Target: DUF1569 domain-containing protein, from *Flavobacterium*.

Target sequence: MTPSIFNQADNQKMIDRIQQLSSNSSALWGKMTVNQMFKHCAAAIDVALGNKDLKINFVLRFLGSMMRKIVLNAPNFKKNVATAKEFVFTGQYDFDASKQELIEKFQQFAIKGPHAIKDLQHPFWGNMTYDEWDVLMWKHLNHHLTQFGV

Starting binder, a minibinder of 88 residues: DFESDVQTQMMIMDMVDDDEEQYKAMGFSKKQLKKSKKLFDAHRAVKADPKNKKKQKASLKAYFDLGLSLYNDPKLKKKHPDVWESVN

Co-folded model of the target and the binder:
């Protein structure tokens, strides 16, 4: 069975993984702290929820949309992928606050279902179906949770 | 801005492989395959020396060269109409 961010049980499984992390959890690769990872994932979800608007160069969007098919069809995201400037978090963040922010935002997918996706147009990947949004959001959070050993 | 564009293209390129057969299957012409190889070479150069602005500029130029070549290719537009729809 393919997991879905919109399925209550599957969504809760991801939240359970988030809850396994502690303030001293460390990344298996890359340089993020756990708090920075929570902020990063929450910002990626904000794009889907309509809370983050990002304008990027047309050619970047076009080639990104061309590459979307490759990215979404791959079984896993690659390690050590560069982060777009608008999603880089290098500050000091409160563990409990940043964790709760991520949990609350990710829960919106299960609470609202596909209607949580405010605009099908992704700033990097172009217009995506609800299924493609589902795959993208799942893969992204799964990647970073795996990055932290959970 | 320049730093944002560099980071965005780095993210996109980090998520795909330098796999010629994959790009052939998508319909890239021989000239576009050469442009993609040049882009992957420039991308690797930036990864090896991430703060080098000359390499960043070269990578972004290679990205735009490939992107514009693909965008202006009517055969690719017919093969991937969803990609054109998704950007306008």
């Amino acid at each position: 069975m393919t997991p879905s961010i919109f399925n209550q049980a599957d969504n809760q499984k991801m939240i359970d993984r988030i809850q396994q992390l502690s303030s001293n959890s460390s990344a298996l690769w890359g340089k993020m702290t756990v708090n920075q990872m929570f902020k990063h994932c929450a910002a990626a979800i904000d794009v889907a929820l309509g809370n983050k608007d990002l304008k990027i160069n047309f050619v970047l969007r076009f080639l990104g949309s061309m590459m979307r098919k490759i990215v979404l069809n791959a079984p896993n995201f690659k390690k050590n992928v560069a982060t777009a400037k608008e999603f880089v978090f290098t500050g000091q963040y409160d563990f409990d606050a940043s964790k709760q922010e991520l949990i609350e935002k990710f829960q919106q997918f299960a609470i609202k279902g596909p209607h949580a996706i405010k605009d099908l147009q992704h700033p990097f990947w172009g217009n995506m179906t609800y299924d493609e949004w589902d795959v993208l959001m799942w893969k992204h959070l799964n990647h970073h949770l795996t990055q932290f050993g959970v | 801005d320049f730093e944002s564009d560099v980071q965005t293209q780095m993210m996109i390129m980090d998520m795909v492989d330098d796999d010629e057969e994959q790009y052939k299957a998508m319909g890239f012409s021989k000239k576009q395959l050469k442009k993609s190889k040049k882009l992957f070479d420039a991308h690797r150069a930036v990864k090896a020396d991430p703060k080098n602005k000359k390499k960043q500029k070269a990578s972004l130029k290679a990205y735009f060269d490939l992107g514009l070549s693909l965008y202006n290719d009517p055969k690719l537009k017919k093969k991937h109409p969803d990609v054109w729809e998704s950007v306008n």

Every structure and every binding effect described here was computed; none was measured.

### Mutant 1: Q7E + Q22M + F64I

The starting design was the first incumbent, the best binder so far and the parent of each new mutant. Three of its residues were replaced together. Q7, on helix 1, lay against the target's K85. Q22, on helix 2, rested on the target's I70. F64, on helix 4, covered the target's V59 and L60.

Q7E + Q22M + F64I: probably a worse binder, so the incumbent stayed.

E7 still met K85 but also came close to E86, a like charge. M22 kept I70, while I64 kept V59 and lost L60. Elsewhere, the binder's M11 lost its contact with W125. The smaller side chain at 64 may have covered less nonpolar surface, but the three effects cannot be separated.

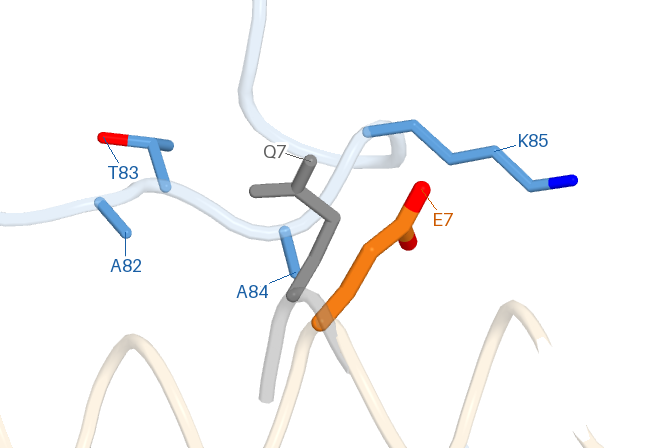
Close-up of Q7E, with the old side chain in gray, the new one in orange and the target's A82, T83, A84 and K85 in blue. In every panel, a dashed line is a polar contact in that particular model; the text goes by what most predictions agree on, which may be fewer bonds.

### Mutant 2: Q7T + D14Y + Y63I

This mutant also started from the original design. Q7 touched K85. D14, further along helix 1, sat against the target's V81, and its side chain hydrogen-bonded to the backbone of A82. Y63, on helix 4, lay on L60 and L63 and hydrogen-bonded to the backbone of L60 and G64.

Per the model, Q7T + D14Y + Y63I probably impaired recognition of the target, and severely.

T7 reached A84 as well as K85. Y14 moved to N80 and gave up both V81 and the bond to A82. I63 kept its nonpolar neighbors but had no polar group with which to hydrogen-bond. Lost hydrogen bonds at 14 and 63 are a plausible cause, though this mutant does not show which mattered more.

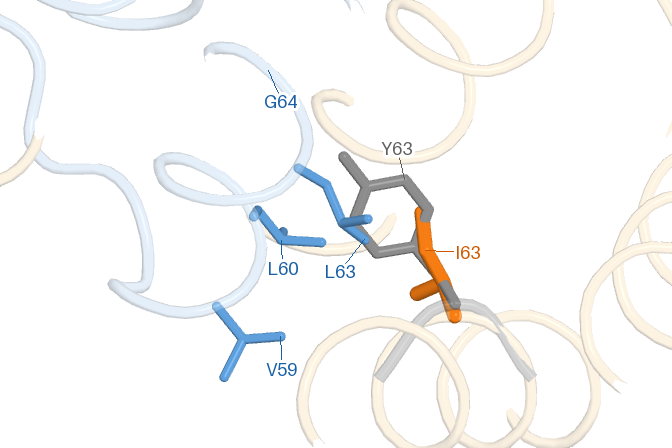
Close-up of Y63I with the target's V59, L60, L63 and G64.

### Mutant 3: M15L

M15 lay near the end of helix 1, surrounded by the target's V71, F77, V81 and W125. The replacement exchanged one nonpolar side chain for another of similar size.

The binding outcome for M15L, with the incumbent as the point of comparison, was a predicted gain. This mutant became the new incumbent.

L15 touched the same four residues, and the backbone of the neighboring V16 gained a hydrogen bond to the target's K78. Leucine is branched and less flexible than methionine, which may have suited this nonpolar site, although the contacts of residue 15 itself did not change.

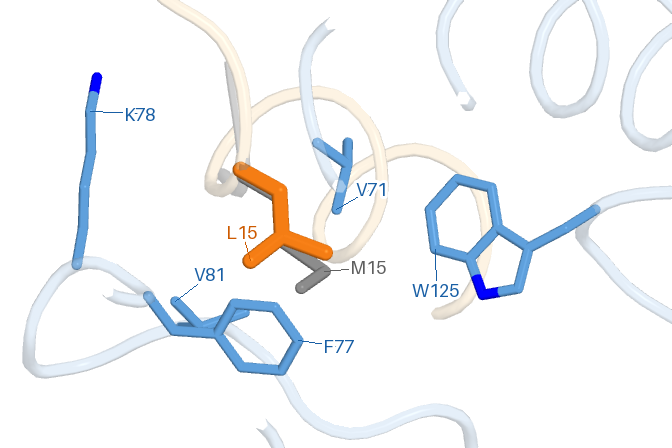
Close-up of M15L with the target's V71, F77, K78, V81 and W125.

### Mutant 4: Y63H

Y63 was replaced again, this time alone and in the M15L background. In that incumbent it lay on L60 and L63 and hydrogen-bonded to the backbone of L60.

With Y63H, the binder likely ranked below the incumbent, which was retained.

H63 stayed against L60 and L63 but lost the hydrogen bond. Contacts further away shifted too: Q9 gained L60, D82 lost its salt bridge with the target's K69, and S86 lost a backbone pairing with N127. The simplest inference is that nonpolar contact alone did not replace tyrosine's combination of an aromatic ring and a hydroxyl.

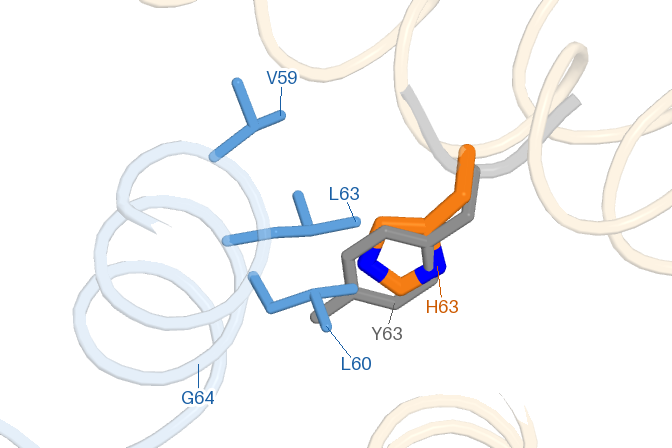
Close-up of Y63H with the target's V59, L60, L63 and G64.

### Mutant 5: S86N

S86, on helix 6 near the binder's C-terminus, was small and well connected. Its side chain hydrogen-bonded to the target's S65, its backbone bonded to Q121 and N127, and it sat close against G126 and N127.

In comparison to the incumbent, the binder carrying S86N showed a predicted loss of affinity for the target, and the incumbent stood.

N86 remained beside G126 and N127, and its side chain now hydrogen-bonded to Q121 and to the backbone of N127. The bond to S65 and both backbone bonds were gone, while W84 gained contact with M66. Asparagine is polar like serine but larger, and its bulk may have disturbed a closely fitted site.

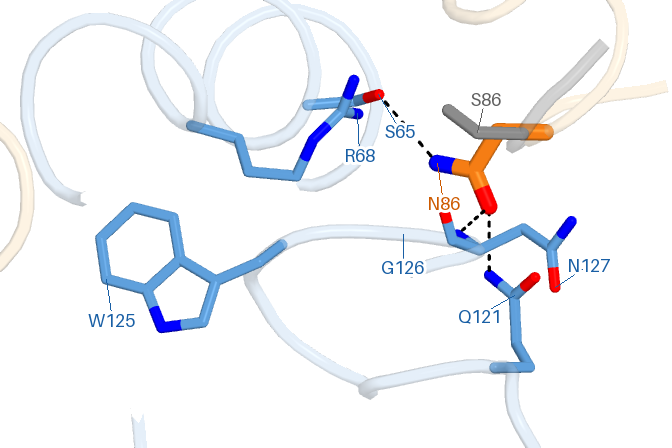
Close-up of S86N with the target's S65, R68, Q121, W125, G126 and N127.

### Mutant 6: Q7Y + F64M + L68N

Three residues changed at once. Q7 touched K85. F64 covered N57, V59 and L60 of the target. L68, one turn further along helix 4, rested on V59.

The comment attached to Q7Y + F64M + L68N was that, by prediction, it seemed to help binding. All three replacements were carried forward in a new incumbent.

Y7 made light contact with A82, T83, A84 and K85, a wider stretch than glutamine had reached. M64 kept N57 and V59 but not L60, and N68 only grazed V59. Away from these sites, the side chain of K47 gained a hydrogen bond to the backbone of N80. The broader reach of tyrosine may have contributed, but the gain belongs to the set and cannot be assigned to one member.

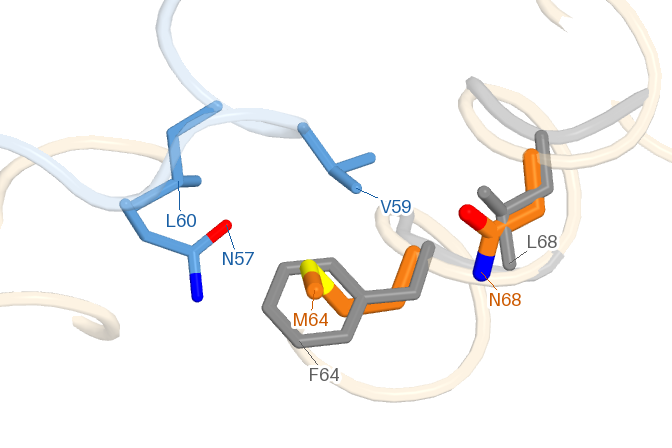
Close-up of F64M and L68N with the target's N57, V59 and L60.

### Mutant 7: Y7E + L15A + V87L

Y7 lightly touched the stretch from A82 to K85. L15 filled the site formed by V71, F77, V81 and W125. V87, on helix 6, lay against F58, R61 and F62, and its backbone hydrogen-bonded to R61.

Y7E + L15A + V87L: probably a much worse binder. The incumbent was kept.

E7 bonded to the backbone of K85 but again lay near E86. A15 had only loose contacts and no longer reached F77. L87 kept its three neighbors without the backbone bond. Salt bridges from D1 and E3 to K85 also disappeared, as did the bond from S4 to E86. The shortened side chain at 15 is a likely contributor, but this mutant alone does not prove it.

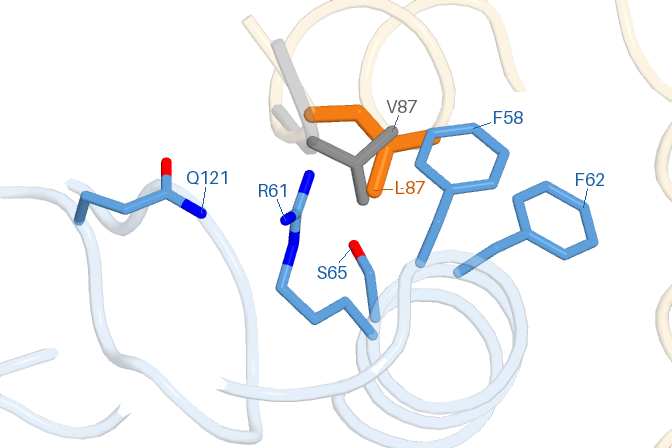
Close-up of V87L with the target's F58, R61, F62, S65 and Q121.

### Mutant 8: E3N

E3, near the start of helix 1, lay along the target's K85 and formed a salt bridge with it.

Per the model, E3N probably impaired recognition of the target, and the incumbent remained in place.

N3 made only slight contact with K85, while I12 gained M67. Asparagine is polar but uncharged, so the likely cause was the loss of an attraction between opposite charges.

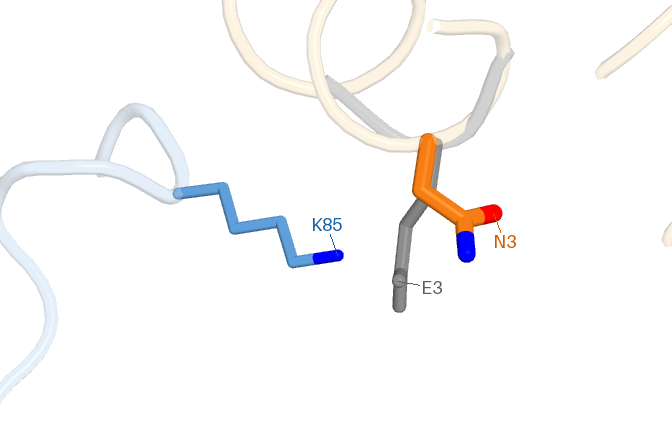
Close-up of E3N with the target's K85.

### Mutant 9: L15F

L15 was tested alone, with a larger aromatic side chain in place of leucine among V71, F77, V81 and W125.

The binding outcome for L15F, with the incumbent as the point of comparison, was a large predicted loss, and L15 was retained.

F15 touched the same four residues, so the contacts do not explain the result. One possibility is that the site had too little room for a bulky, rigid ring.

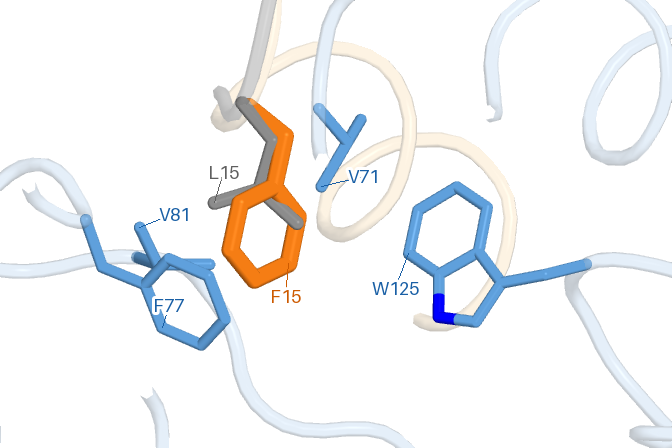
Close-up of L15F with the target's V71, F77, V81 and W125.

### Mutant 10: D14E

D14 sat against V81 and hydrogen-bonded through its side chain to the backbone of A82. Glutamate carries the same charge on a longer side chain.

With D14E, the binder likely ranked far below the incumbent, which stayed.

E14 kept V81 but lost the bond to A82. The K47 bond to N80 and the D1 salt bridge with K85 were lost as well. Because charge was conserved, side-chain length was probably what mattered.

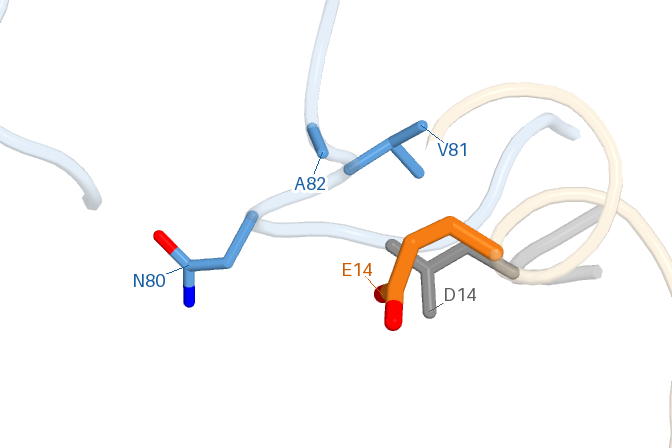
Close-up of D14E with the target's N80, V81 and A82.

### Mutant 11: L15A

This replacement, seen earlier in a set of three, was now made alone. L15 still lay among V71, F77, V81 and W125.

In comparison to the incumbent, the binder carrying L15A showed a large predicted loss of affinity for the target, and leucine was kept.

A15 had only loose contact with V71, K78 and W125, and K47 lost its bond to N80. Alanine was probably too small to fill the nonpolar site. The replacement was thus enough by itself for a large predicted loss, though the roles of Y7E and V87L in the earlier set remain open.

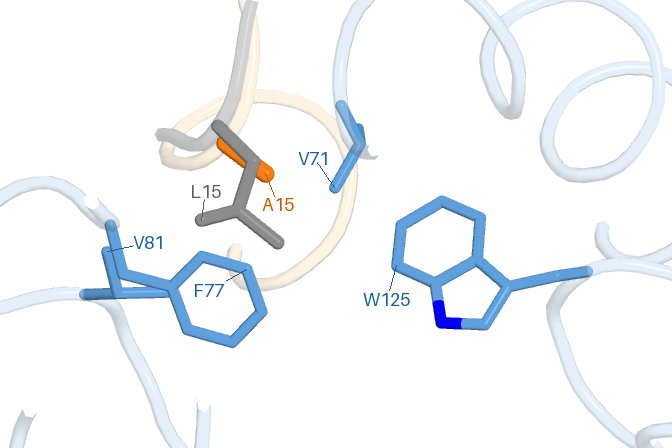
Close-up of L15A with the target's V71, F77, V81 and W125.

### Mutant 12: Y7G

Y7 touched A82, T83, A84 and K85, all lightly. Glycine removed the side chain altogether.

The comment attached to Y7G was that, by prediction, it seemed to hurt binding; the incumbent was unchanged.

G7 kept only a slight contact with A84. Even loose contacts from tyrosine therefore appeared useful, and glycine's flexibility may also have weakened the helix.

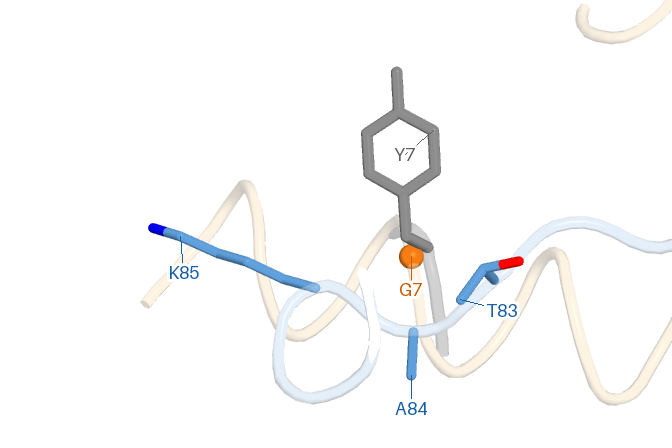
Close-up of Y7G with the target's T83, A84 and K85.

### Mutant 13: Q22K

Q22, on helix 2, had a single neighbor on the target, I70. Lysine added length and a positive charge.

Q22K: probably a neutral change, and the incumbent was kept.

K22 touched I70 only lightly. With so little contact at stake, this position probably contributed little to binding.

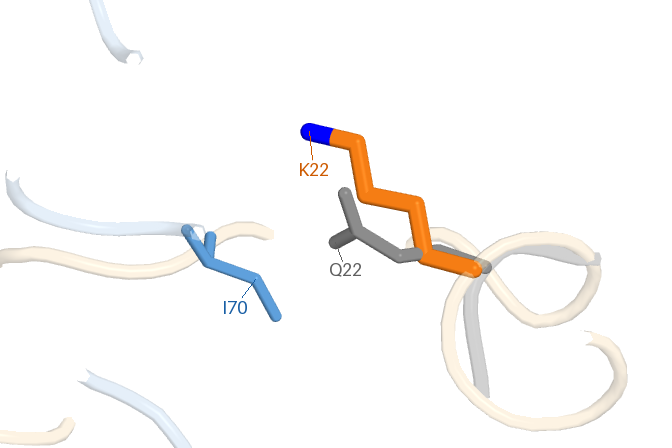
Close-up of Q22K with the target's I70.

### Mutant 14: Y63E

Y63 lay on L60 and L63 and hydrogen-bonded to the backbone of L60. Glutamate replaced its aromatic ring with a negative charge.

Per the model, Y63E probably impaired recognition of the target severely, so Y63 stayed.

E63 touched V59 and L60 but lost L63 and the hydrogen bond. L66 also lost L63, while M10 gained A82 and F28 gained M66. A charged group was probably a poor match for these nonpolar neighbors.

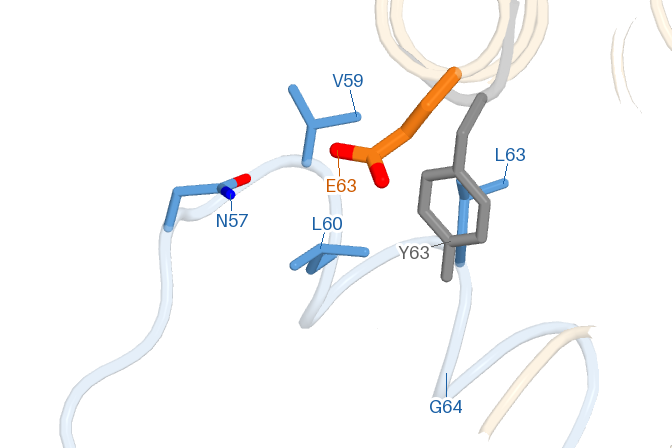
Close-up of Y63E with the target's N57, V59, L60, L63 and G64.

### Mutant 15: S4R + Q9D + L15Q

All three residues lay on helix 1. S4 hydrogen-bonded to E86, Q9 rested on L60, and L15 occupied its usual nonpolar site.

The binding outcome for S4R + Q9D + L15Q, with the incumbent as the point of comparison, was a large predicted loss. None of the three was carried forward.

R4 gained a salt bridge with E86, a bond to the backbone of K55 and contact with I56. D9 had no lasting contact. Q15 bonded to the backbone of K78 but lost W125, and K47 lost N80. Y7 settled more firmly on T83, A84 and K85. A polar side chain in the nonpolar site at 15 may have outweighed these gains, though the set leaves that unproven.

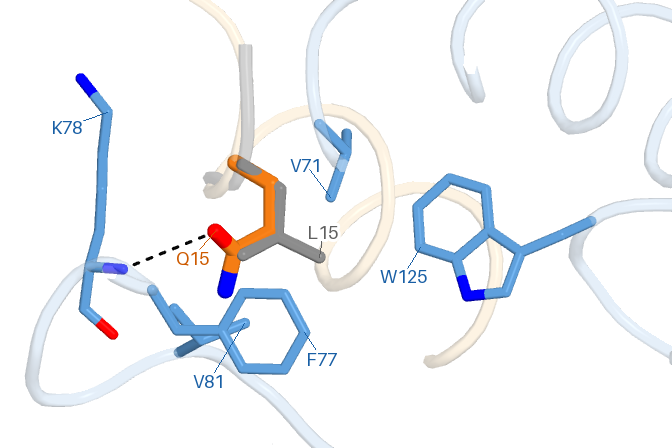
Close-up of L15Q with the target's V71, F77, K78, V81 and W125.

### Mutant 16: D17E

D17, in the loop after helix 1, formed a salt bridge with the target's K78. Glutamate kept the charge and added length.

With D17E, the binder likely ranked alongside the incumbent, which was retained.

E17 kept the salt bridge and also lay along K78. Preserving the charge probably preserved the interaction.

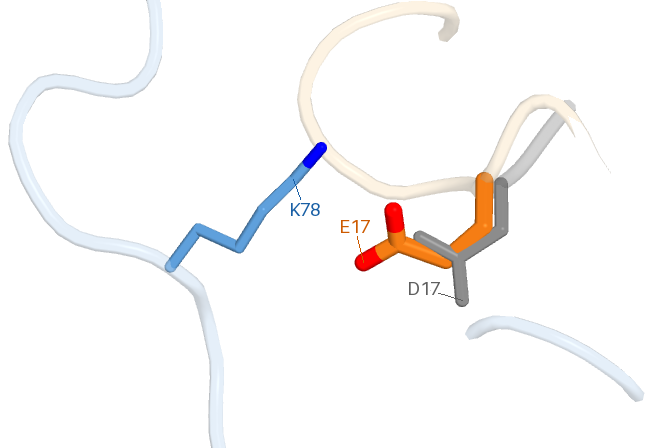
Close-up of D17E with the target's K78.

### The final design

The best design was the incumbent set by Q7Y + F64M + L68N on top of M15L. It was predicted to bind far better than the starting design.

Final sequence: DFESDVYTQMMIMDLVDDDEEQYKAMGFSKKQLKKSKKLFDAHRAVKADPKNKKKQKASLKAYMDLGNSLYNDPKLKKKHPDVWESVN

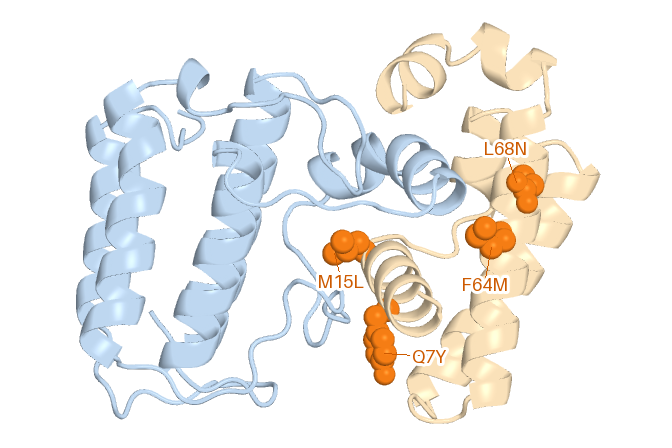
The whole final complex, with the target in pale blue, the binder in pale orange and the side chains that differ from the start as orange spheres.

### What this target wants from a binder

The predictions favor a first helix that fits closely. Position 15 needs a nonpolar side chain of middle size for the site formed by V71, F77, V81 and W125: leucine was preferred to methionine, while alanine and phenylalanine each brought a large loss alone. Glutamine failed only as part of a set, so its verdict is less certain. Position 14 favors aspartate, whose bond to the backbone of A82 was lost even with glutamate.

Charge should complement the target's lysines. Glutamate at 3 suits K85, and either acid at 17 suits K78. At position 7, tyrosine was preferred to glycine; glutamate appeared only in losing sets and lay close to E86, so it is best avoided with some caution.

On helix 4, position 63 favors tyrosine, which combines nonpolar contact with a hydrogen bond to L60. Histidine was worse and glutamate much worse. Methionine at 64 and asparagine at 68 came with a gain, but neither was tested alone. On helix 6, position 86 favors small, polar serine over asparagine. Position 22 tolerates lysine and is a reasonable place to vary for other purposes.